# Reading an acid-rich helical surface: an antibody against prefoldin subunit 4

## The target and its site

What are we trying to hold? The target is prefoldin subunit 4 from the yeast Lachancea, part of a chaperone complex that passes unfolded proteins such as actin and tubulin on to a larger folding machine. The chain shown may be only one domain of it.

Target sequence: MDLLPEGKKNTVQVLYEDQQKINEFSKLIMRKDAINQELAHYKQEKGYLDDVSLEIELIDEDEQIQYRIGEAFVFMKQSEVVEQLEKDAEALDQKIEELEDADSEISSRTSELKTVLYAKFGDNINLER

The binder is an antibody Fv, with a heavy chain (HC) and a light chain (LC), each numbered sequentially along the chain as shown.

Starting design: VH: DVQLVESGGGLVQPGGSRKLSCAASGFTFSSYGMHWVRQAPEMGLEWVAYISLGGGVKYYGDTVKGRFTISRDNPKNTLFLQMTSLRSEDTAMYYCARDMKVNGQRVYAMDYWGQGTSVTVSS VL: NIMLTQSPSSLAVSAGERVTMSCKSTQSLLYSIRLRRRRAWYQQKPGQSPKLLIYWASTRASGVPDRFTGSGSGTDFTLTINSVQPEDLAVYYCHQGHQVSTFGGGTKLEIK

A model of the two together, with the target as the first chain:
Amino acid sequence: MDLLPEGKKNTVQVLYEDQQKINEFSKLIMRKDAINQELAHYKQEKGYLDDVSLEIELIDEDEQIQYRIGEAFVFMKQSEVVEQLEKDAEALDQKIEELEDADSEISSRTSELKTVLYAKFGDNINLER
Amino acid sequence: DVQLVESGGGLVQPGGSRKLSCAASGFTFSSYGMHWVRQAPEMGLEWVAYISLGGGVKYYGDTVKGRFTISRDNPKNTLFLQMTSLRSEDTAMYYCARDMKVNGQRVYAMDYWGQGTSVTVSS
Amino acid sequence: NIMLTQSPSSLAVSAGERVTMSCKSTQSLLYSIRLRRRRAWYQQKPGQSPKLLIYWASTRASGVPDRFTGSGSGTDFTLTINSVQPEDLAVYYCHQGHQVSTFGGGTKLEIK
């Protein structure tokens, strides 16, 4: 790849549109890091919810259970707690899916930006973590 | 007027490849997950694949995993199924279906279905 | 993997009769609590695409007549048609959704 005109120093000109791509890449990496942090949190919460669900299944369906809703505890039948846990598990699964979708979109765009920026700047830029 | 229209079926030799399309209209395509479901002649329904609304999350049935790829082009309101290494047991009517939502959340059901496109795998 | 077994595979009844069909799943502790909100029923009339009847085990989809009732919990689910009409001639499929989906083998309903 002939990036150097004959007799000139090794300088690649950075256009305004190149700076915009570099800025976009940096913003996307920050968003990706935030998404991965949220994913780790929700996946941990989902694992806890799954464990609690298994424990609740061992209780008789007519038995009263002290269940947390927000900041308060409410007495509910085992069957009502099971239904609430199902709703909570679905909400977590859907949040996880949304974040995985967003992460995949970012990975696709950052890969495109890497290709373009490395093609122009070669070793003069580092986009690796 | 939700409408789903499949196309791209036909006769294919064993080991061959085929790409099915599903054109969506009457709803915001990019806001819904999508499914492929197939039905062999004189047989029941078999779920084939799911793709999330953004295309980042995909799941496959065991019988097609590794051979079929679900994808979508949201700007063109189109769902795809790329099929490879086709076998005689892949002969079926292929339906696309919309993943249902209630109050913005998935309910793990399919509320609108296309009319289907037929794929026949025969030597 | 979850498997769904429907019974009976077929039945024939007179118009006005009550019909009940069953769907049983292989049980998994990881999935047993979530079964109700992941269960649906579909109707497929001859020559037509499937149509959603029931979601969340017992909630009727828009436009579905009151004679269709879904019920059950855990691994055992049923679809009941209280007073069968001639237009109910179809195959009925139960379905369970999660990351992967599974259909039952179907129950064919015929009208005598």

Where does it sit? On helices, across a surface crowded with acids: D50, E57, E86, E90, D93, E97, E100 and D101, with a small greasy patch at L54, V82 and L85. In the starting model, HC CDR-H2 lies along E97 and D101, CDR-H3 reaches Q94, and an arginine-rich LC CDR-L1 covers the rest. Every structure and every binding outcome below is a computed estimate; nobody has measured any of them.

## CDR-H2 beside D101

Problem: HC G56 sits in CDR-H2. What is the net effect on predicted binding when the starting design is altered to give the HC G56E variant?

Solution: A large net loss in predicted binding, so the starting design remains the running best. G56 begins with a backbone H-bond to the target's D101. With glutamate there, the model settles on no dependable arrangement, so new contacts can't be read. A likely reason is charge: the change sets an acid beside an acid.

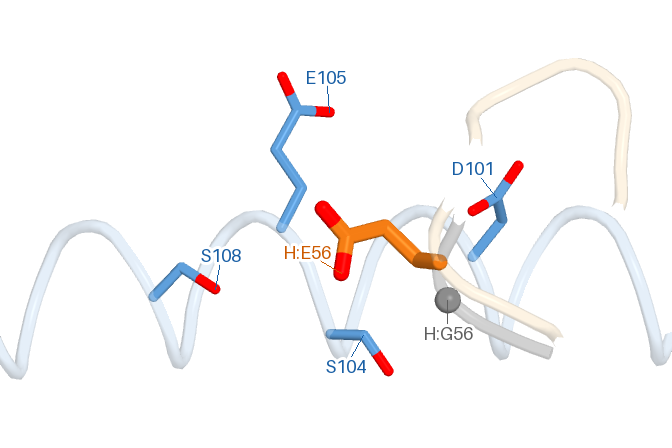
HC G56E, with the old side chain in gray, the new one in orange and the target's D101, S104, E105 and S108 in blue. Each close-up shows one of several predicted models, with close polar atoms joined by dashes; only those that persist from model to model count as bonds in the text.

Problem: HC L53 is in the same loop. Does HC L53Q give this binder better predicted affinity for the target than the running best has?

Solution: Yes, better predicted affinity, and L53Q is carried forward. Yet leucine only grazes the target's D101, and glutamine does the same. Elsewhere, LC R36 gains a backbone H-bond to E86, while HC R106 loses packing on Q94 and LC I33 loses packing on V82 and E86. The contacts don't account for the gain. Perhaps a polar side chain simply suits this charged, watery edge better than a greasy one.

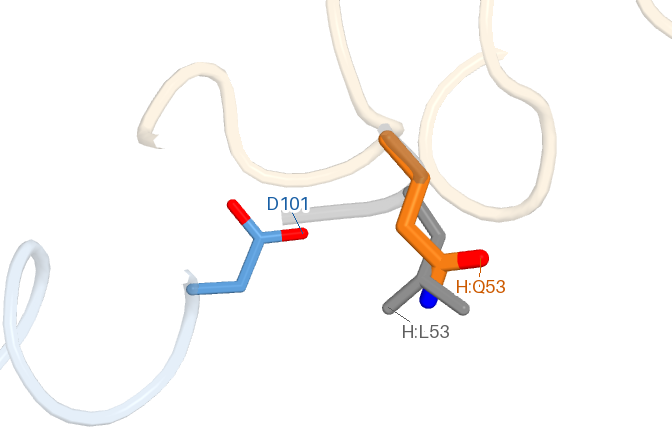
HC L53Q beside the target's D101.

## CDR-H3 over Q94, with CDR-L2 behind

Problem: Three changes come together: HC V102I and HC Q105L in CDR-H3, and LC A57V in CDR-L2. Predict the outcome on complex formation with the target.

Solution: Complex formation is predicted to be disfavoured, and the running best stands. L105 now packs on the target's Q94, which Q105 only brushes, while positions 102 and 57 have no steady target contact before or after. LC R37 loses its salt bridge with E90 and its packing on K87, and LC R36 loses its backbone H-bond to E86. LC Y31, I33 and R34 pick up some packing. The lost charge pairing may matter, but which change is to blame stays open.

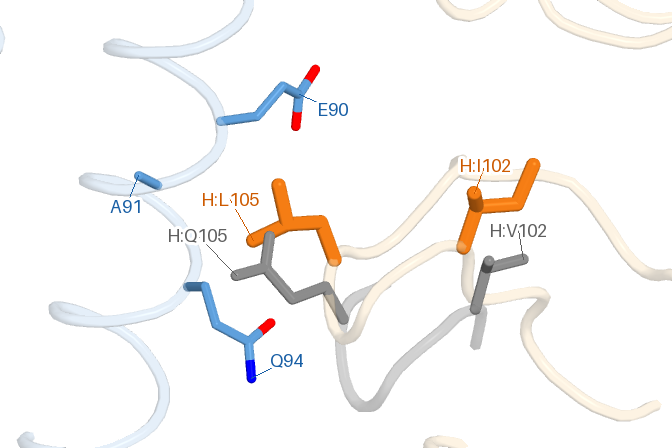
HC Q105L and HC V102I, with the target's E90, A91 and Q94.

## CDR-H2 and CDR-L1 together

Problem: Now take HC Q53N and HC V57N in CDR-H2 with LC R34N in CDR-L1. Is there any predicted binding benefit?

Solution: None. It's a liability by prediction, and a large one; the running best is unchanged. In that design, V57 packs on the target's E97 and E100, R34 forms a salt bridge with E57, and Q53 hardly meets D101. The mutant yields no trustworthy pose. Losing a positive charge among acids is a plausible cost, but the three changes can't be separated.

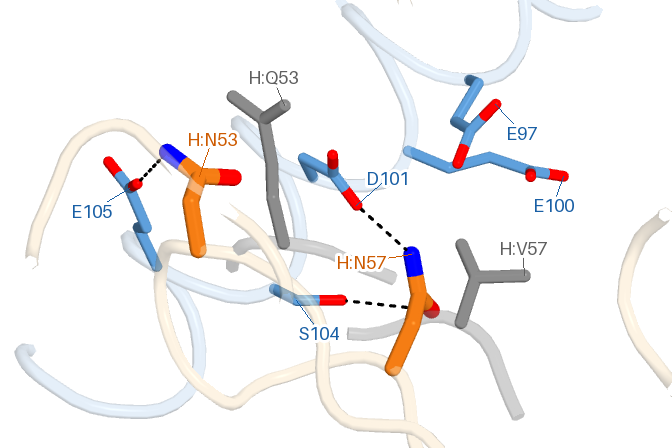
HC V57N and HC Q53N, with the target's E97, E100, D101, S104 and E105.

Problem: HC Y50R and HC V57T fall in CDR-H2, and LC Y31R in CDR-L1. What is the net effect on predicted binding when the running best takes all three?

Solution: A large net loss in predicted binding, and the running best stays. Y50 packs on and H-bonds to the target's E97; V57 packs on E97 and E100; LC Y31 packs on S53 and L85 and H-bonds to the backbone of V82. None of these can be traced in the mutant, whose placement is too uncertain to read. Extra arginines might be expected to suit an acidic surface, so charge alone doesn't explain this result, and no single change can be blamed.

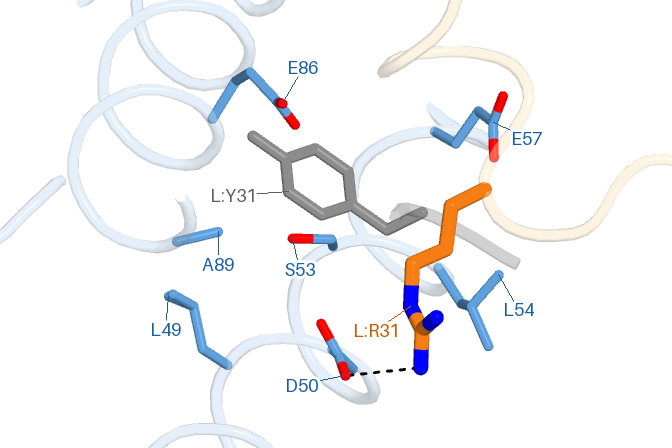
LC Y31R, with the target's L49, D50, S53, L54, E57, E86 and A89.

Problem: HC G54I is in CDR-H2, LC R34N in CDR-L1 and LC H98R in CDR-L3. Does the trio give better predicted affinity than the running best has?

Solution: No, poorer predicted affinity, and nothing is carried forward. HC I54 keeps the backbone H-bond to the target's D101 and adds packing on D101 and E105. LC N34, however, loses the salt bridge with E57 and only skims E86 and A89, while R98 finds no steady partner where H98 lightly touches D93. The missing salt bridge is a reasonable suspect, though not an isolated one.

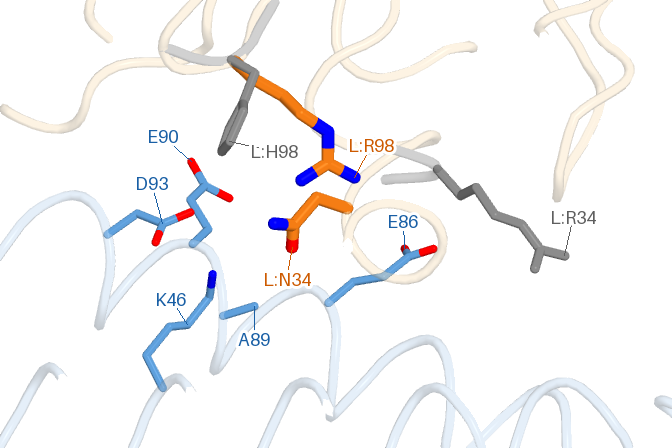
LC R34N and LC H98R, with the old binder laid onto the new pose and the target's K46, E86, A89, E90 and D93.

## HC position 105 and LC position 31

Problem: What does HC Q105L do on its own? Predict the outcome on complex formation with the target.

Solution: It is predicted to leave complex formation about unaffected, so the running best keeps its glutamine. L105 packs on the target's Q94, and LC I33 gains packing on V82 and E86, but LC R36 gives up its backbone H-bond to E86. Gains and losses may roughly cancel.

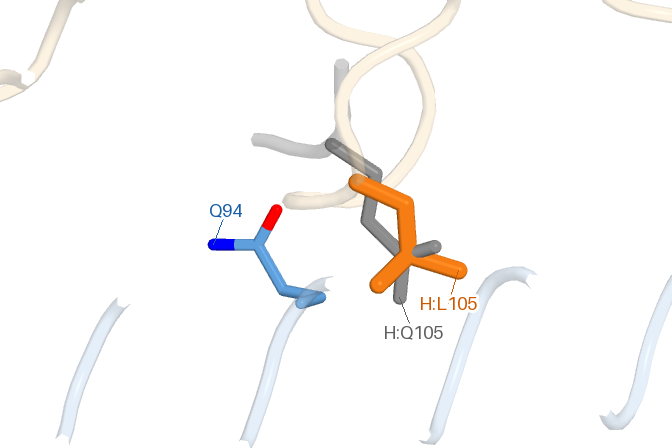
HC Q105L beside the target's Q94.

Problem: LC Y31 is in CDR-L1. Is there any predicted binding benefit from LC Y31E alone?

Solution: No benefit, no harm, by prediction; the running best stays as it is. That is curious, because the tyrosine's packing on the target's S53 and L85 and its H-bond to the backbone of V82 all go, and E31 makes no steady contact. LC L30 gains packing on L54, while R36 loses its backbone H-bond to E86. Seemingly the tyrosine's contacts are worth little here, though the contact list doesn't say why.

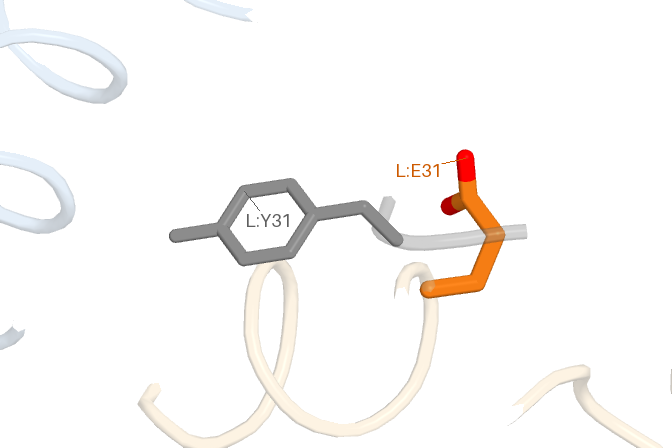
LC Y31E, with the old binder laid onto the new pose and no target residue close enough to be drawn.

Problem: Return to CDR-H3 with an acid. What is the net effect on predicted binding of HC Q105E?

Solution: A net loss in predicted binding, and the running best holds. E105 actually packs on the target's Q94 more than Q105 does, and LC I33 gains packing on V82, while LC R37 loses packing on K87. More contact, weaker prediction: a negative charge near acids such as E90 and E97 is the likely drawback.

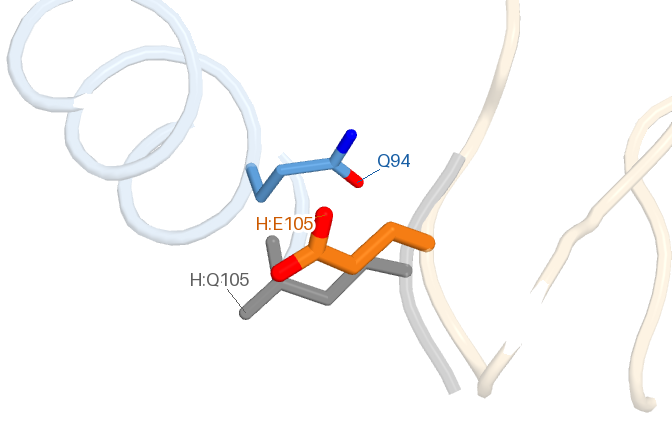
HC Q105E beside the target's Q94.

Problem: Combine HC Q105L, LC Y31E and LC A57V. Does this mutant have better predicted affinity for the target than the running best has?

Solution: Yes, better predicted affinity, and all three changes are carried forward. L105 packs on the target's Q94, E31 drops the tyrosine's contacts, and V57 still touches nothing steadily. LC I33 gains packing on L85 and E86, and R34 on K46; R36 loses its backbone H-bond to E86, and R37 its packing on K87 and salt bridge with E90. Q105L and Y31E are each about neutral alone, and A57V is never tested alone, so the gain belongs to the set. The contacts don't explain it fully.

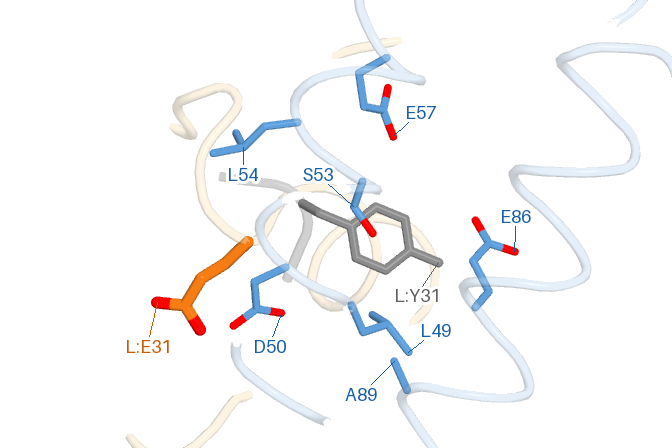
LC Y31E, with the target's L49, D50, S53, L54, E57, E86 and A89.

## The arginines of CDR-L1

Problem: HC G56H in CDR-H2, HC K101N in CDR-H3 and LC R34D in CDR-L1 arrive together. Predict the outcome on complex formation with the target.

Solution: Complex formation is predicted to be strongly disfavoured, and the running best stays. There, R34 forms salt bridges with the target's D50 and D93 and packs on K46, A89 and D93, despite K46's like charge. G56 gives its backbone H-bond to D101, and K101 barely reaches Q94. The mutant's pose can't be relied on. Reversing R34's charge among acids probably hurts, but its share is unknown.

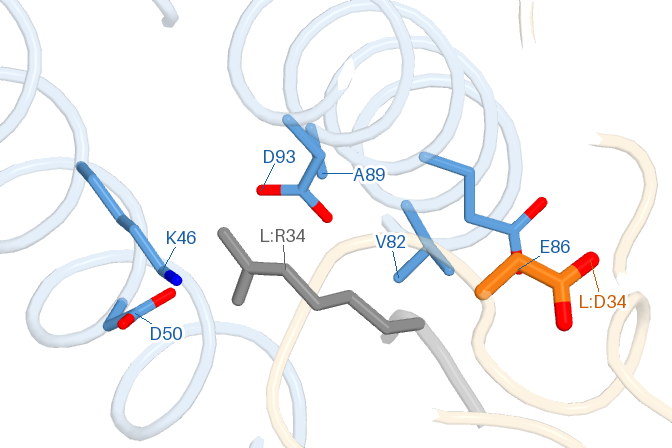
LC R34D, with the variant laid onto the earlier design's pose and the target's K46, D50, V82, E86, A89 and D93.

Problem: Now a single charge reversal in the same loop. Is there any predicted binding benefit from LC R37E?

Solution: None. It's a severe liability by prediction, and the running best is kept. R37 packs on the target's E86; with E37, no reliable placement emerges. This time the change stands alone, and the simplest inference is repulsion between glutamate and the acids around it.

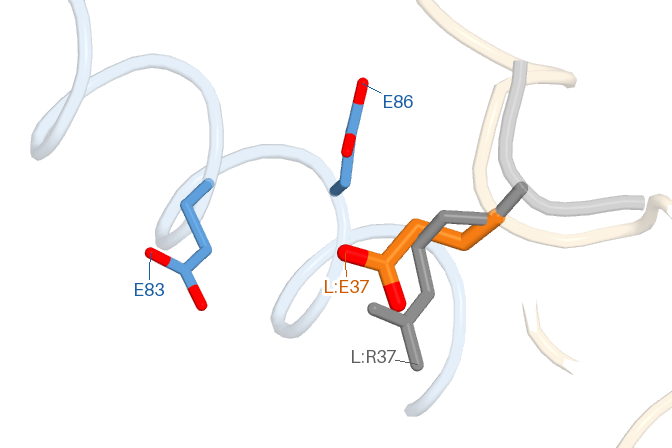
LC R37E, with the target's E83 and E86.

## Loop tips and the greasy patch

Problem: HC G55H is in CDR-H2, HC L105Y in CDR-H3 and LC L29M in CDR-L1. What is the net effect on predicted binding?

Solution: A large net loss in predicted binding, leaving the running best in place. G55 donates nothing but its backbone to an H-bond with the target's D101, L105 packs on Q94, and L29 lightly touches L54 and E57. The mutant has no pose firm enough to compare. Added bulk at G55 or 105 may be poorly accommodated, but nothing here separates the three.

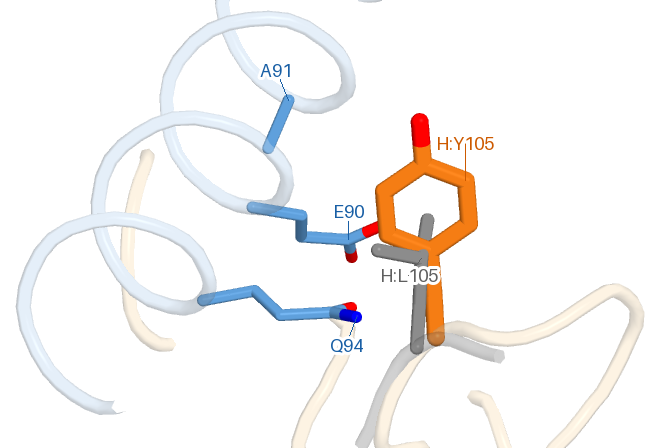
HC L105Y, with the target's E90, A91 and Q94.

Problem: HC S52 lies in CDR-H2. Does HC S52Y give better predicted affinity than the running best has?

Solution: No, poorer predicted affinity, and serine stays. S52 packs on the target's E97 and H-bonds to D101. Y52 packs more widely, on E97, E98 and D101, but loses that H-bond. Around it, G54's backbone H-bond to D101 gives way to one from V57, which stops packing on E97. The larger ring probably disturbs a loop that fits closely.

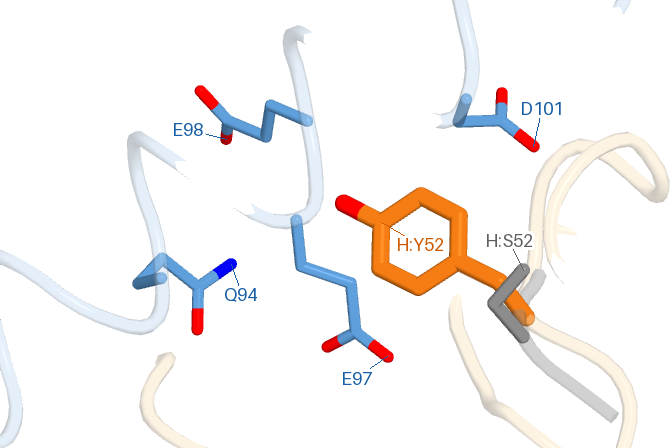
HC S52Y, with the target's Q94, E97, E98 and D101.

Problem: HC Y50M and HC G54S are in CDR-H2, and LC I33V in CDR-L1. Predict the outcome on complex formation with the target.

Solution: Complex formation is predicted to be strongly disfavoured, and the running best is unchanged. The binder lands differently: M50 packs on the target's L54, S54 packs on G47 and H-bonds to D51, and V33 scarcely meets E61. Gone are Y50's contacts with E97, G54's backbone H-bond to D101, and I33's packing on S53, V82, L85 and E86. Valine's smaller greasy surface may contribute, but the shift can't be pinned on one change.

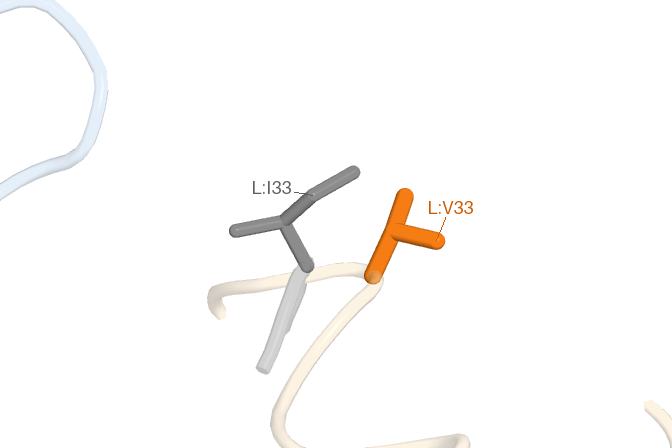
LC I33V, with the old binder laid onto the new pose and no target residue close enough to be drawn.

## The design that stands

Which design is best overall? The one carrying HC L53Q, HC Q105L, LC Y31E and LC A57V. It is predicted to bind far better than the start, with moderate confidence in its modelled interface.

Final design: VH: DVQLVESGGGLVQPGGSRKLSCAASGFTFSSYGMHWVRQAPEMGLEWVAYISQGGGVKYYGDTVKGRFTISRDNPKNTLFLQMTSLRSEDTAMYYCARDMKVNGLRVYAMDYWGQGTSVTVSS VL: NIMLTQSPSSLAVSAGERVTMSCKSTQSLLESIRLRRRRAWYQQKPGQSPKLLIYWVSTRASGVPDRFTGSGSGTDFTLTINSVQPEDLAVYYCHQGHQVSTFGGGTKLEIK

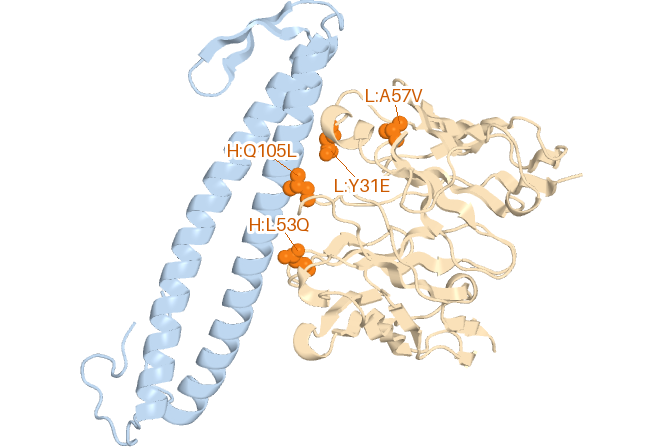
The whole final complex, with the target in pale blue, the binder in pale orange and the side chains that differ from the start as orange spheres.

## What this target wants from a binder

What do the predictions favor? First, positive charge in CDR-L1. LC R34, R36, R37 and R38 all pair with or lie against target acids. R37E alone is strongly disfavoured; the losses at R34 agree, but always come with other changes.

Second, a compact CDR-H2. HC G54, G55 and G56 offer backbone H-bonds to D101, and S52 adds one from its small polar side chain. G56E and S52Y fail on their own; the other glycine changes fail only in company. At position 53, glutamine is preferred to leucine. Keeping Y50 against E97 and V57 against E97 and E100 looks prudent, though neither is tested alone.

Third, a greasy LC I33 for the patch around V82 and L85, again without an isolated test.

At HC 105, avoid an acid: leucine is neutral alone and part of a winning set. LC 31 tolerates tyrosine or glutamate. The value of LC A57V remains unresolved, since it appears in one losing set and one winning one. Above all, the predictions warn against counting contacts alone: Q105E and S52Y both gain packing and still fall behind.